# Minibinder mutations against a Fibrisoma HPt domain-containing protein

The target is an HPt domain-containing protein from *Fibrisoma*.

Target sequence: MTPQNQDTQQLMTVTLQGLQGDVTTLAPQANDLIEQWNKVLGEGYDTRDDVADELYQLKRVLAEGRIAQIASSLHTLCKLTRRAADTADEDTAAQLRQLADTLDDASARIAQSR

Starting binder sequence: SSSSSESSRKELAQLFMKLIKKYLKKAEEEDEEGREAAIIAIILIIQQFFSFLNGEDVEKMKEKVKKALE

Modelled complex:
């Protein structure tokens, strides 16, 4: 019985279909999608639980609209992503470090935005 | 070391990075509503990134991400 894999692939399909369109039309679905993805991440390894918690925090911060908290959450995600890279194989680690660098840059750019 | 599944995961990660960079640019250029939508998209892309690093259906994911980039 692997309903988790089927549910995850369905969730992935719906998420990417939403991303294909105008992203502003994604906003009404966003809370539901983020919650479903957090359940997927929360079922995984220790690092995935921490990432899921921080993504939930970022979603909550977006509802409040506080720019400094958005930047802080992106920076925390950068650190969590680098920690995940430390335990991954070489090729996966390289991709995770690229993601972490992108998140760090995003954090800095958002923090400078007024 | 160099296998087709390793190459596919690397390609998928590059596609995710392209999507993230696309939405970061939108977040810098848009008003508050556009920025919020772009960051939501980035959250969803990161969730997928972590869910699929060791995932089984990398090829199906690559196809869907390529469509999202169009």
């Amino acid at each position: 019985m692997t309903p988790q894999n089927q549910d995850t692939q369905q969730l992935m399909t719906v998420t990417l279909q939403g991303l294909q369109g105008d992203v502003t039309t994604l906003a009404p679905q966003a809370n539901d999608l983020i919650e479903q993805w957090n359940k997927v991440l929360g079922e995984g390894y220790d690092t995935r639980d921490d990432v899921a918690d921080e993504l939930y925090q970022l979603k909550r911060v977006l509802a409040e609209g506080r720019i400094a908290q958005i930047a802080s959450s992106l920076h925390t995600l950068c650190k969590l992503t680098r920690r995940a890279a430390d335990t991954a194989d070489e090729d996966t680690a390289a991709q995770l470090r690229q993601l972490a660098d992108t998140l760090d840059d995003a954090s800095a750019r958002i923090a400078q935005s007024r | 070391s160099s296998s087709s599944s390793e190459s596919s995961r690397k390609e998928l990660a590059q596609l995710f990075m392209k999507l993230i960079k696309k939405y970061l640019k939108k977040a810098e250029e848009e008003d508050e509503e556009g920025r919020e939508a772009a960051i939501i998209a980035i959250i969803l892309i990161i969730q997928q990134f972590f869910s699929f690093l060791n995932g089984e259906d990398v090829e199906k994911m690559k196809e869907k991400v390529k469509k999202a980039l169009e």

All structures and binding changes here are computational predictions, and none is confirmed by measurement.

## Phe49Tyr + Ala68Met

Compared with the starting design, the binder carrying Phe49Tyr + Ala68Met shows a predicted loss of affinity. Originally, binder Phe49 rests against target Gln95, Leu96 and Leu99, and binder Ala68 against target Leu19. The candidate cannot be placed reliably on the target. A hydroxyl among leucines or extra bulk at position 68 could be responsible.

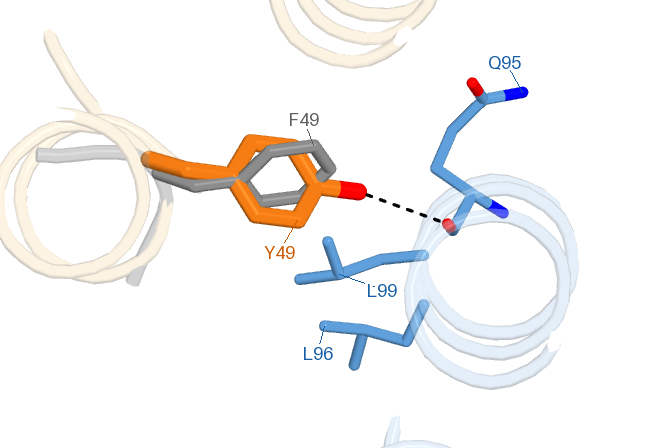
Phe49Tyr beside target Gln95, Leu96 and Leu99, with the old side chain gray, the new one orange and target residues blue. Only one of the repeated predictions is pictured each time, with dashes for its possible hydrogen bonds; the text follows the consensus of the predictions, so the two can differ.

## Arg9Gln + Lys67Met

The binder bearing Arg9Gln + Lys67Met is predicted to engage the target less tightly than the current lead, still the starting design. Binder Arg9 has no consistent target partner, while Lys67 lies against target Gln20. Both mutations remove a positive charge, but the candidate's placement is too uncertain to show which matters.

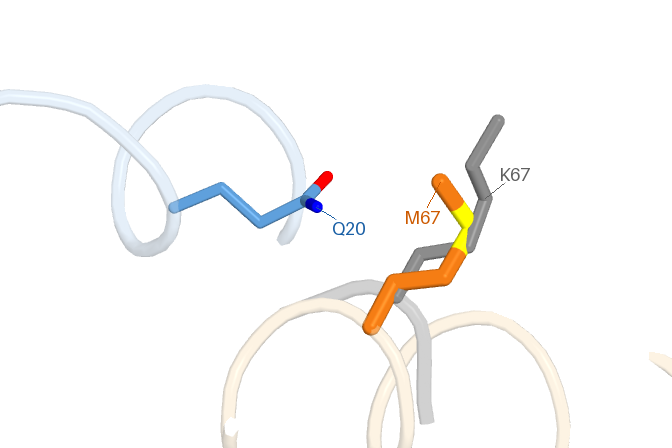
Lys67Met with target Gln20.

## Met17Ile

After Met17Ile, the binder likely binds much tighter, and this candidate becomes the lead. On binder helix 1, isoleucine meets the same target residues as methionine: Gln98, Leu99 and Thr102. Elsewhere, the backbone of binder Lys64 gains a hydrogen bond to target Gln20. The stiffer, branched side chain may fit this patch better, though the contacts hardly explain so large a gain.

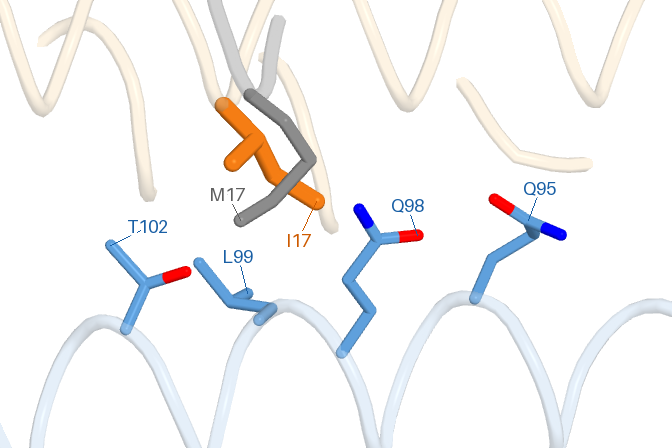
Met17Ile with target Gln95, Gln98, Leu99 and Thr102.

## Ile43Tyr

With Ile43Tyr, the binder is expected to hold the target far less firmly. Ile43, on binder helix 2, nestles among target Ile34, Leu55, Leu58 and Lys59. With tyrosine, no dependable binding arrangement emerges. This largely hydrophobic pocket probably cannot accommodate a large ring with a polar tip.

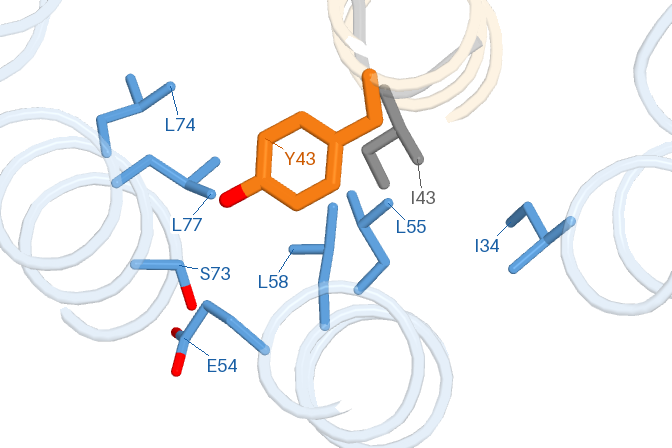
Ile43Tyr among target Ile34, Leu55, Leu58 and their neighbors.

## Leu24Val + Glu36Arg

Predicted binding by the Leu24Val + Glu36Arg variant surpasses that of the current lead, so both mutations are kept. Binder Val24 retains leucine's contacts with target Ala106 and Arg109 but not Ile110. Binder Arg36 touches target Leu62, as glutamate did, and adds a hydrogen bond to its backbone, while binder Lys64 loses its hydrogen bonds to the target. The new bond may help, but neither mutation is tested alone.

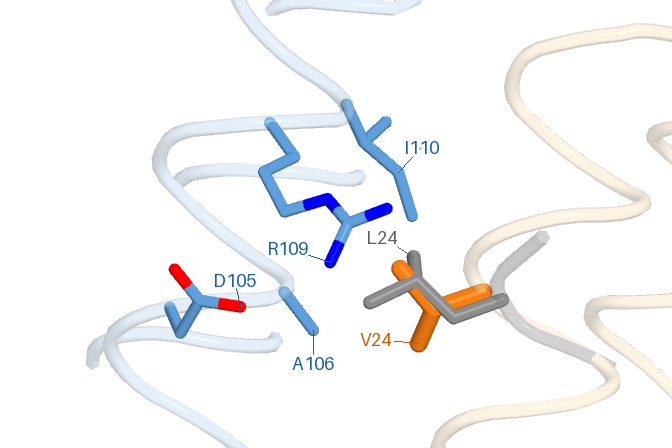
Leu24Val with target Asp105, Ala106, Arg109 and Ile110.

## Glu28Tyr

Compared with the current lead, the binder carrying Glu28Tyr shows a large predicted loss of affinity. Binder Glu28 forms a salt bridge with target Arg109. Tyrosine still touches Arg109 and reaches target Ser113, but offers no negative charge, and binder Arg36 loses contact with target Leu62. Ring contact appears to be a poor substitute for the charge pair.

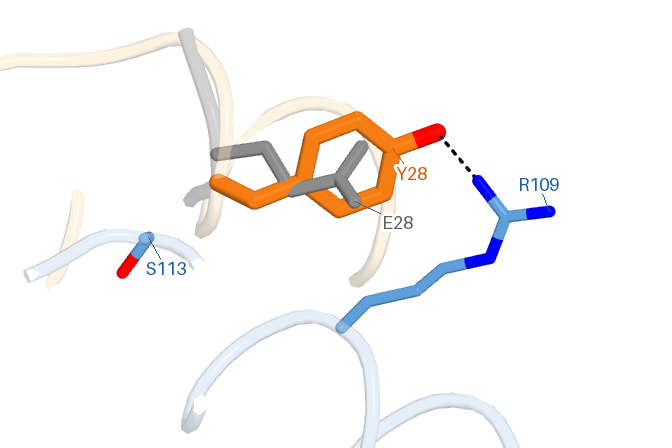
Glu28Tyr with target Arg109 and Ser113.

## Ile45Thr + Ser51Gly + Lys64Glu

The binder bearing Ile45Thr + Ser51Gly + Lys64Glu is predicted to engage the target more tightly than the current lead, and replaces it. Binder Thr45 only grazes target Leu19, and Gly51 only grazes target Trp37 and nearby residues, both looser contacts than before. Binder Lys64 had no stable partner, whereas Glu64 lies against target Leu16 and hydrogen-bonds to target Gln20 through both side chain and backbone. These helix 3 contacts are a plausible source of the gain, though the mutations cannot be separated.

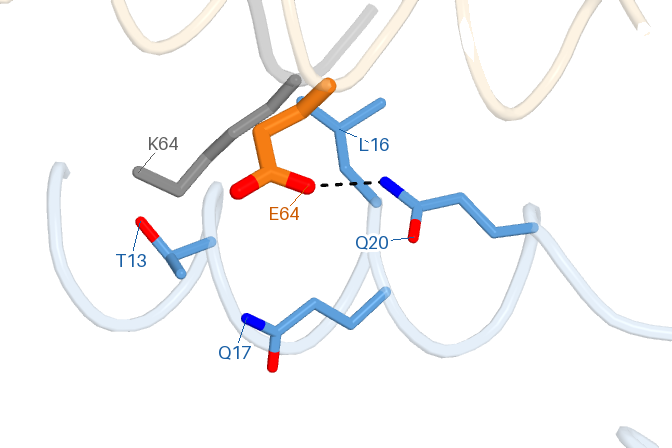
Lys64Glu with target Thr13, Leu16, Gln17 and Gln20.

## Ile39Leu

After Ile39Leu, the binder likely binds as before, and the lead is unchanged. Binder Leu39 keeps isoleucine's contacts with target Leu62 and Ile70 but loses Leu58. This hydrophobic patch seems to accept either branching pattern.

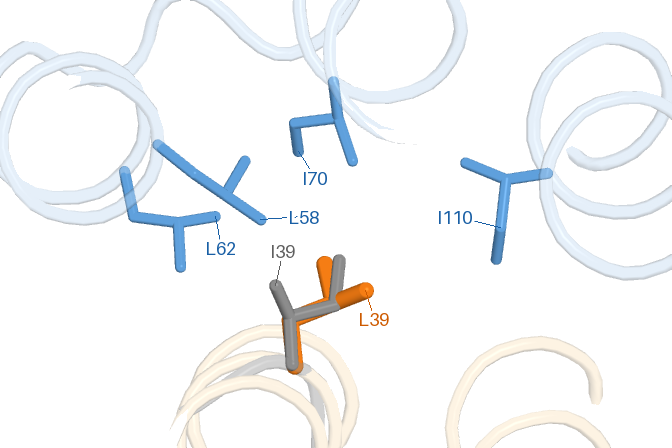
Ile39Leu with target Leu58, Leu62, Ile70 and Ile110.

## Phe16Leu

With Phe16Leu, the binder is expected to hold the target about as firmly, so Phe16 stays. Binder Phe16 touches target Met12, while leucine finds no lasting contact. Binder Gln48 now touches Met12 and hydrogen-bonds to its backbone, possibly compensating. Binder Lys10 also loses a salt bridge to target Asp91 without evident net cost.

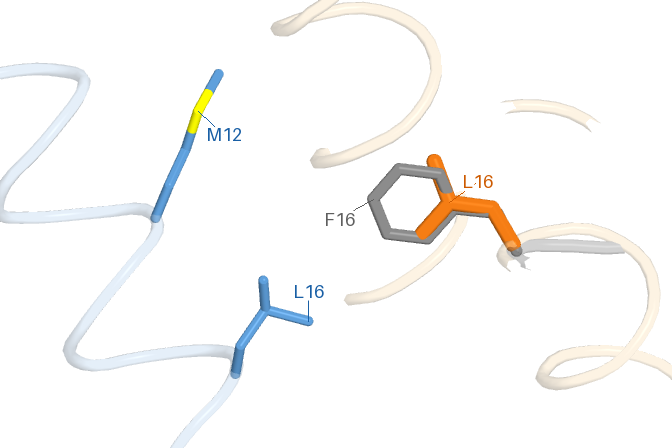
Phe16Leu with target Met12 and Leu16.

## Arg36Gln

Predicted binding by the Arg36Gln variant resembles that of the current lead, which keeps arginine. Both binder side chains lie against target Leu62, and glutamine donates a hydrogen bond to its backbone, as arginine does in some models. A positive charge therefore seems unnecessary here.

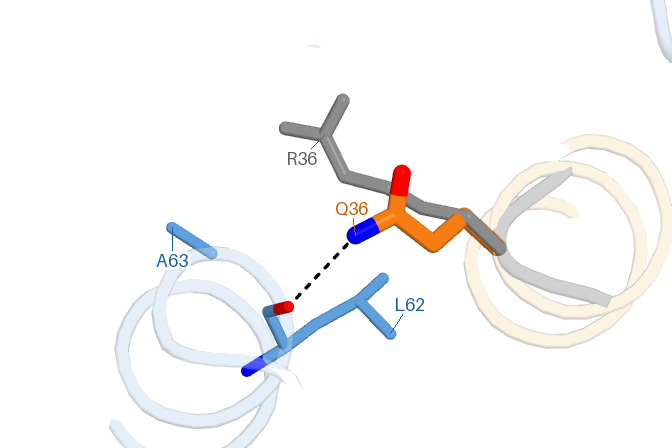
Arg36Gln with target Leu62 and Ala63.

## Ile39Leu + Ile40Glu + Gln48Ala

Compared with the current lead, the binder carrying Ile39Leu + Ile40Glu + Gln48Ala shows essentially no predicted change in affinity and is not adopted. Binder Leu39 again loses target Leu58, and Glu40 keeps target Ala30 but loses Leu62. Binder Ala48 trades glutamine's contacts with target Thr15, Leu16 and Trp37 for Met12. Binder Phe16 and Ile43 pick up target Leu16 and Leu62, respectively, which may offset the losses.

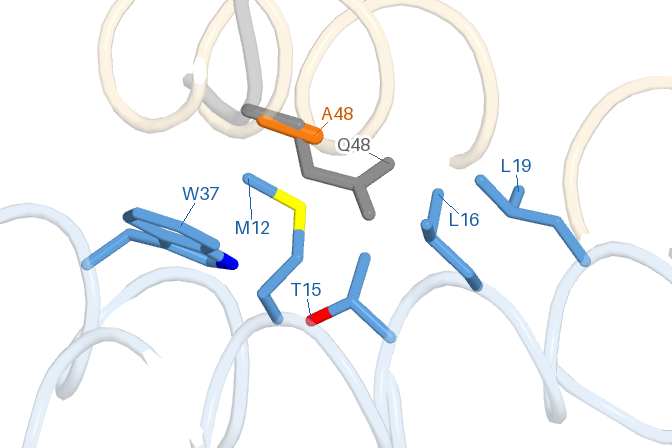
Gln48Ala with target Met12, Thr15, Leu16, Leu19 and Trp37.

## Ile17Lys + Phe49Met + Phe50Tyr

The binder bearing Ile17Lys + Phe49Met + Phe50Tyr is predicted to engage the target far less tightly than the current lead. In the lead, binder Ile17, Phe49 and Phe50 all touch target Leu99, and Phe50 also reaches target Leu41, Arg48, Val51, Thr81 and Leu96. The candidate has no trustworthy bound structure. Adding a charge and a hydroxyl while removing a ring probably disrupts this hydrophobic cluster, but each mutation's share is unknown.

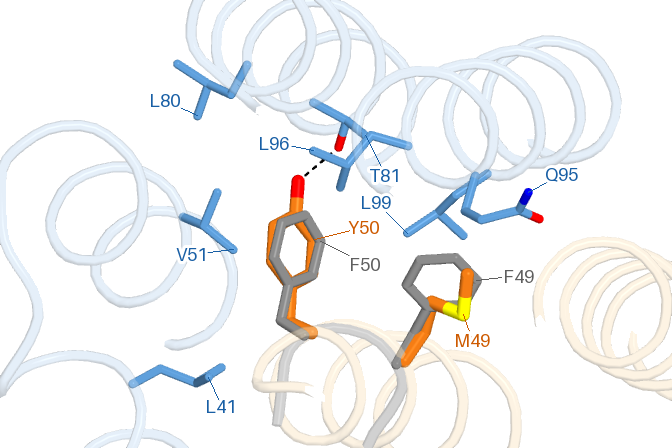
Phe50Tyr and Phe49Met with target Leu41, Val51, Thr81, Leu96, Leu99 and their neighbors.

## Gln47Met + Gln48Ala

After Gln47Met + Gln48Ala, the binder likely binds as before, and neither mutation is kept. Binder Met47 gives up glutamine's hydrogen bond to the backbone of target Ile34, retains contact with Ile34, Trp37 and Leu41, and adds Leu55. Binder Ala48 again touches only target Met12. Extra nonpolar contact may make up for the missing bond.

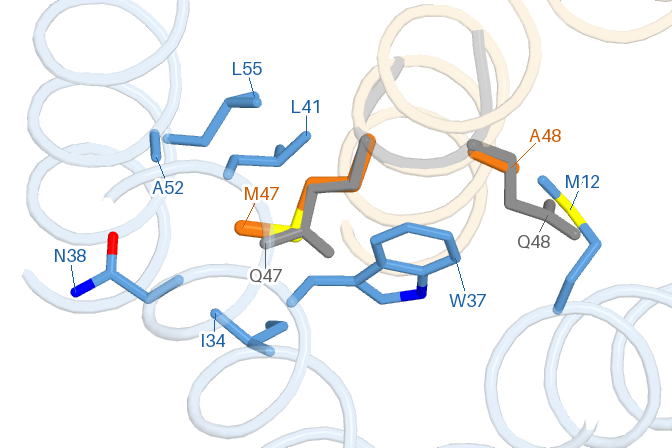
Gln47Met and Gln48Ala with target Met12, Ile34, Trp37, Leu41, Leu55 and their neighbors.

## Phe52Ser

With Phe52Ser, the binder is expected to hold the target more firmly, and this candidate becomes the lead. Near the end of binder helix 2, serine touches target Met12 just as phenylalanine did. The contacts do not explain the gain, although a smaller side chain might ease crowding.

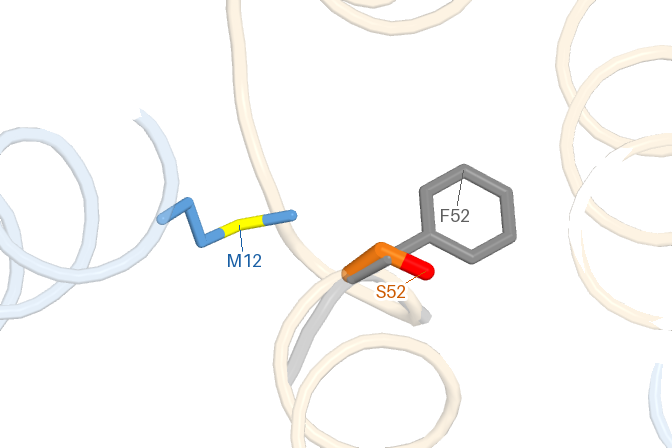
Phe52Ser with target Met12.

## Asn54Lys

Predicted binding by the Asn54Lys variant resembles that of the current lead, which stands. Asn54, in a binder loop, only brushes target Arg48. Lysine puts a like charge near that arginine without apparent penalty, perhaps because water screens the repulsion.

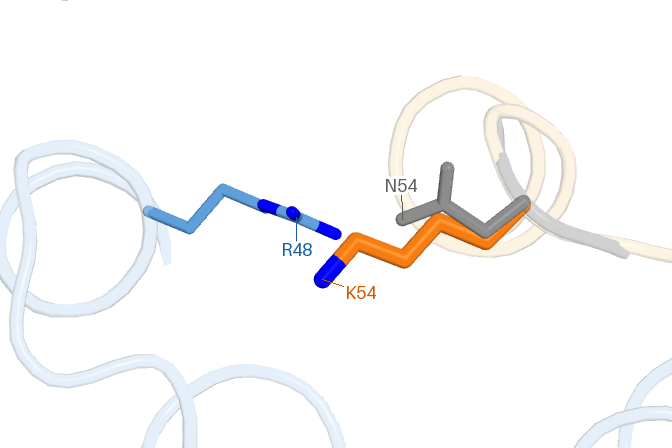
Asn54Lys with target Arg48.

## Ile39Leu with Ser52 present

Compared with the current lead, now containing Ser52, the binder carrying Ile39Leu shows essentially no predicted change in affinity. Both binder side chains contact target Leu62 and Ile70, again suggesting that either suits this patch. Ile39 stays.

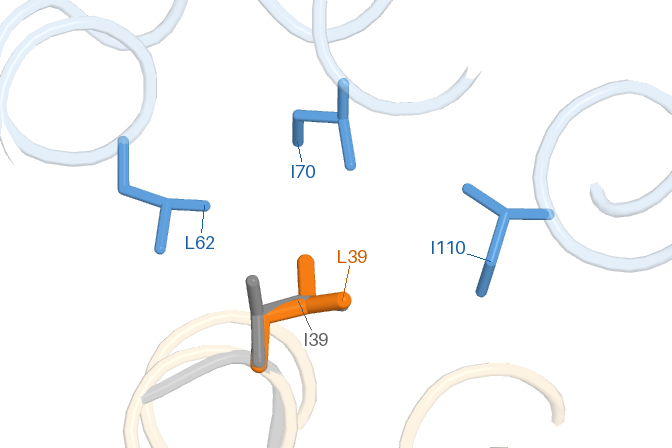
Ile39Leu with target Leu62, Ile70 and Ile110.

## Thr45Ile + Phe49Asn + Glu64Asn

The binder bearing Thr45Ile + Phe49Asn + Glu64Asn is predicted to engage the target far less tightly than the current lead. Binder Ile45 restores fuller contact with target Leu19, but Asn49 keeps only target Leu99, losing Gln95 and Leu96. Binder Asn64 still touches target Leu16 but forms no hydrogen bond to Gln20. The missing ring and the missing bonds could each contribute.

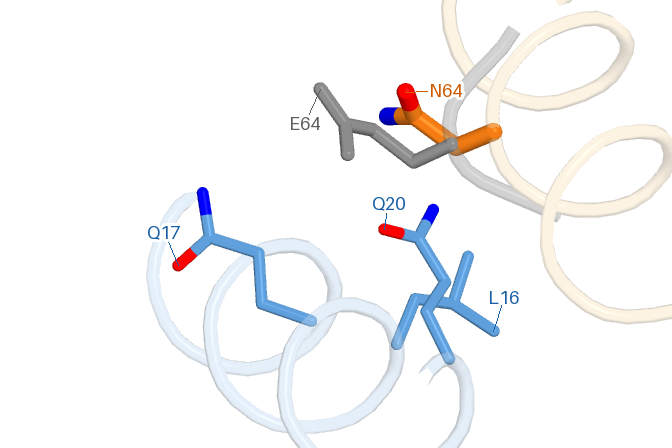
Glu64Asn with target Leu16, Gln17 and Gln20.

## The resulting design

The best design overall carries Met17Ile + Leu24Val + Glu36Arg + Ile45Thr + Ser51Gly + Phe52Ser + Lys64Glu. It is predicted to bind far more tightly than the starting design, with a confidently modelled interface.

Final binder sequence: SSSSSESSRKELAQLFIKLIKKYVKKAEEEDEEGRRAAIIAIILTIQQFFGSLNGEDVEKMKEEVKKALE

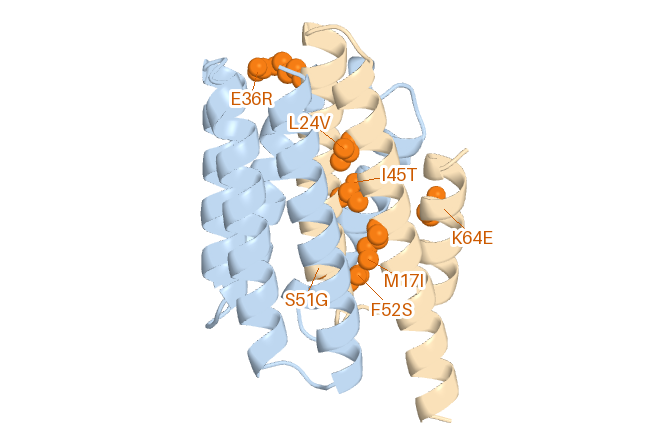
The final complex, with the target pale blue, the binder pale orange and side chains that differ from the start as orange spheres.

## What the target wants from a binder

The predictions favor a hydrophobic core centered on binder helix 2. Ile43 suits the pocket around target Ile34, Leu55 and Leu58, alongside binder Leu44 and Ile46, which are not varied. Phe49 and Phe50 cover target Leu96 and Leu99, and isoleucine is preferred to methionine at binder position 17, beside target Leu99 and Thr102.

Around this core, the predictions favor binder Glu28 paired with target Arg109 and, less certainly, binder Glu64 bonded to target Gln20. Serine is preferred to phenylalanine at binder position 52. Binder position 36 accepts arginine or glutamine, position 39 accepts isoleucine or leucine, and positions 16, 40, 47, 48 and 54 tolerate the substitutions tried.

The clearest changes to avoid are tyrosine at binder position 43 or in place of Glu28. Replacing Phe49 also looks risky: every candidate that does so is predicted to bind more weakly, though each carries other mutations too.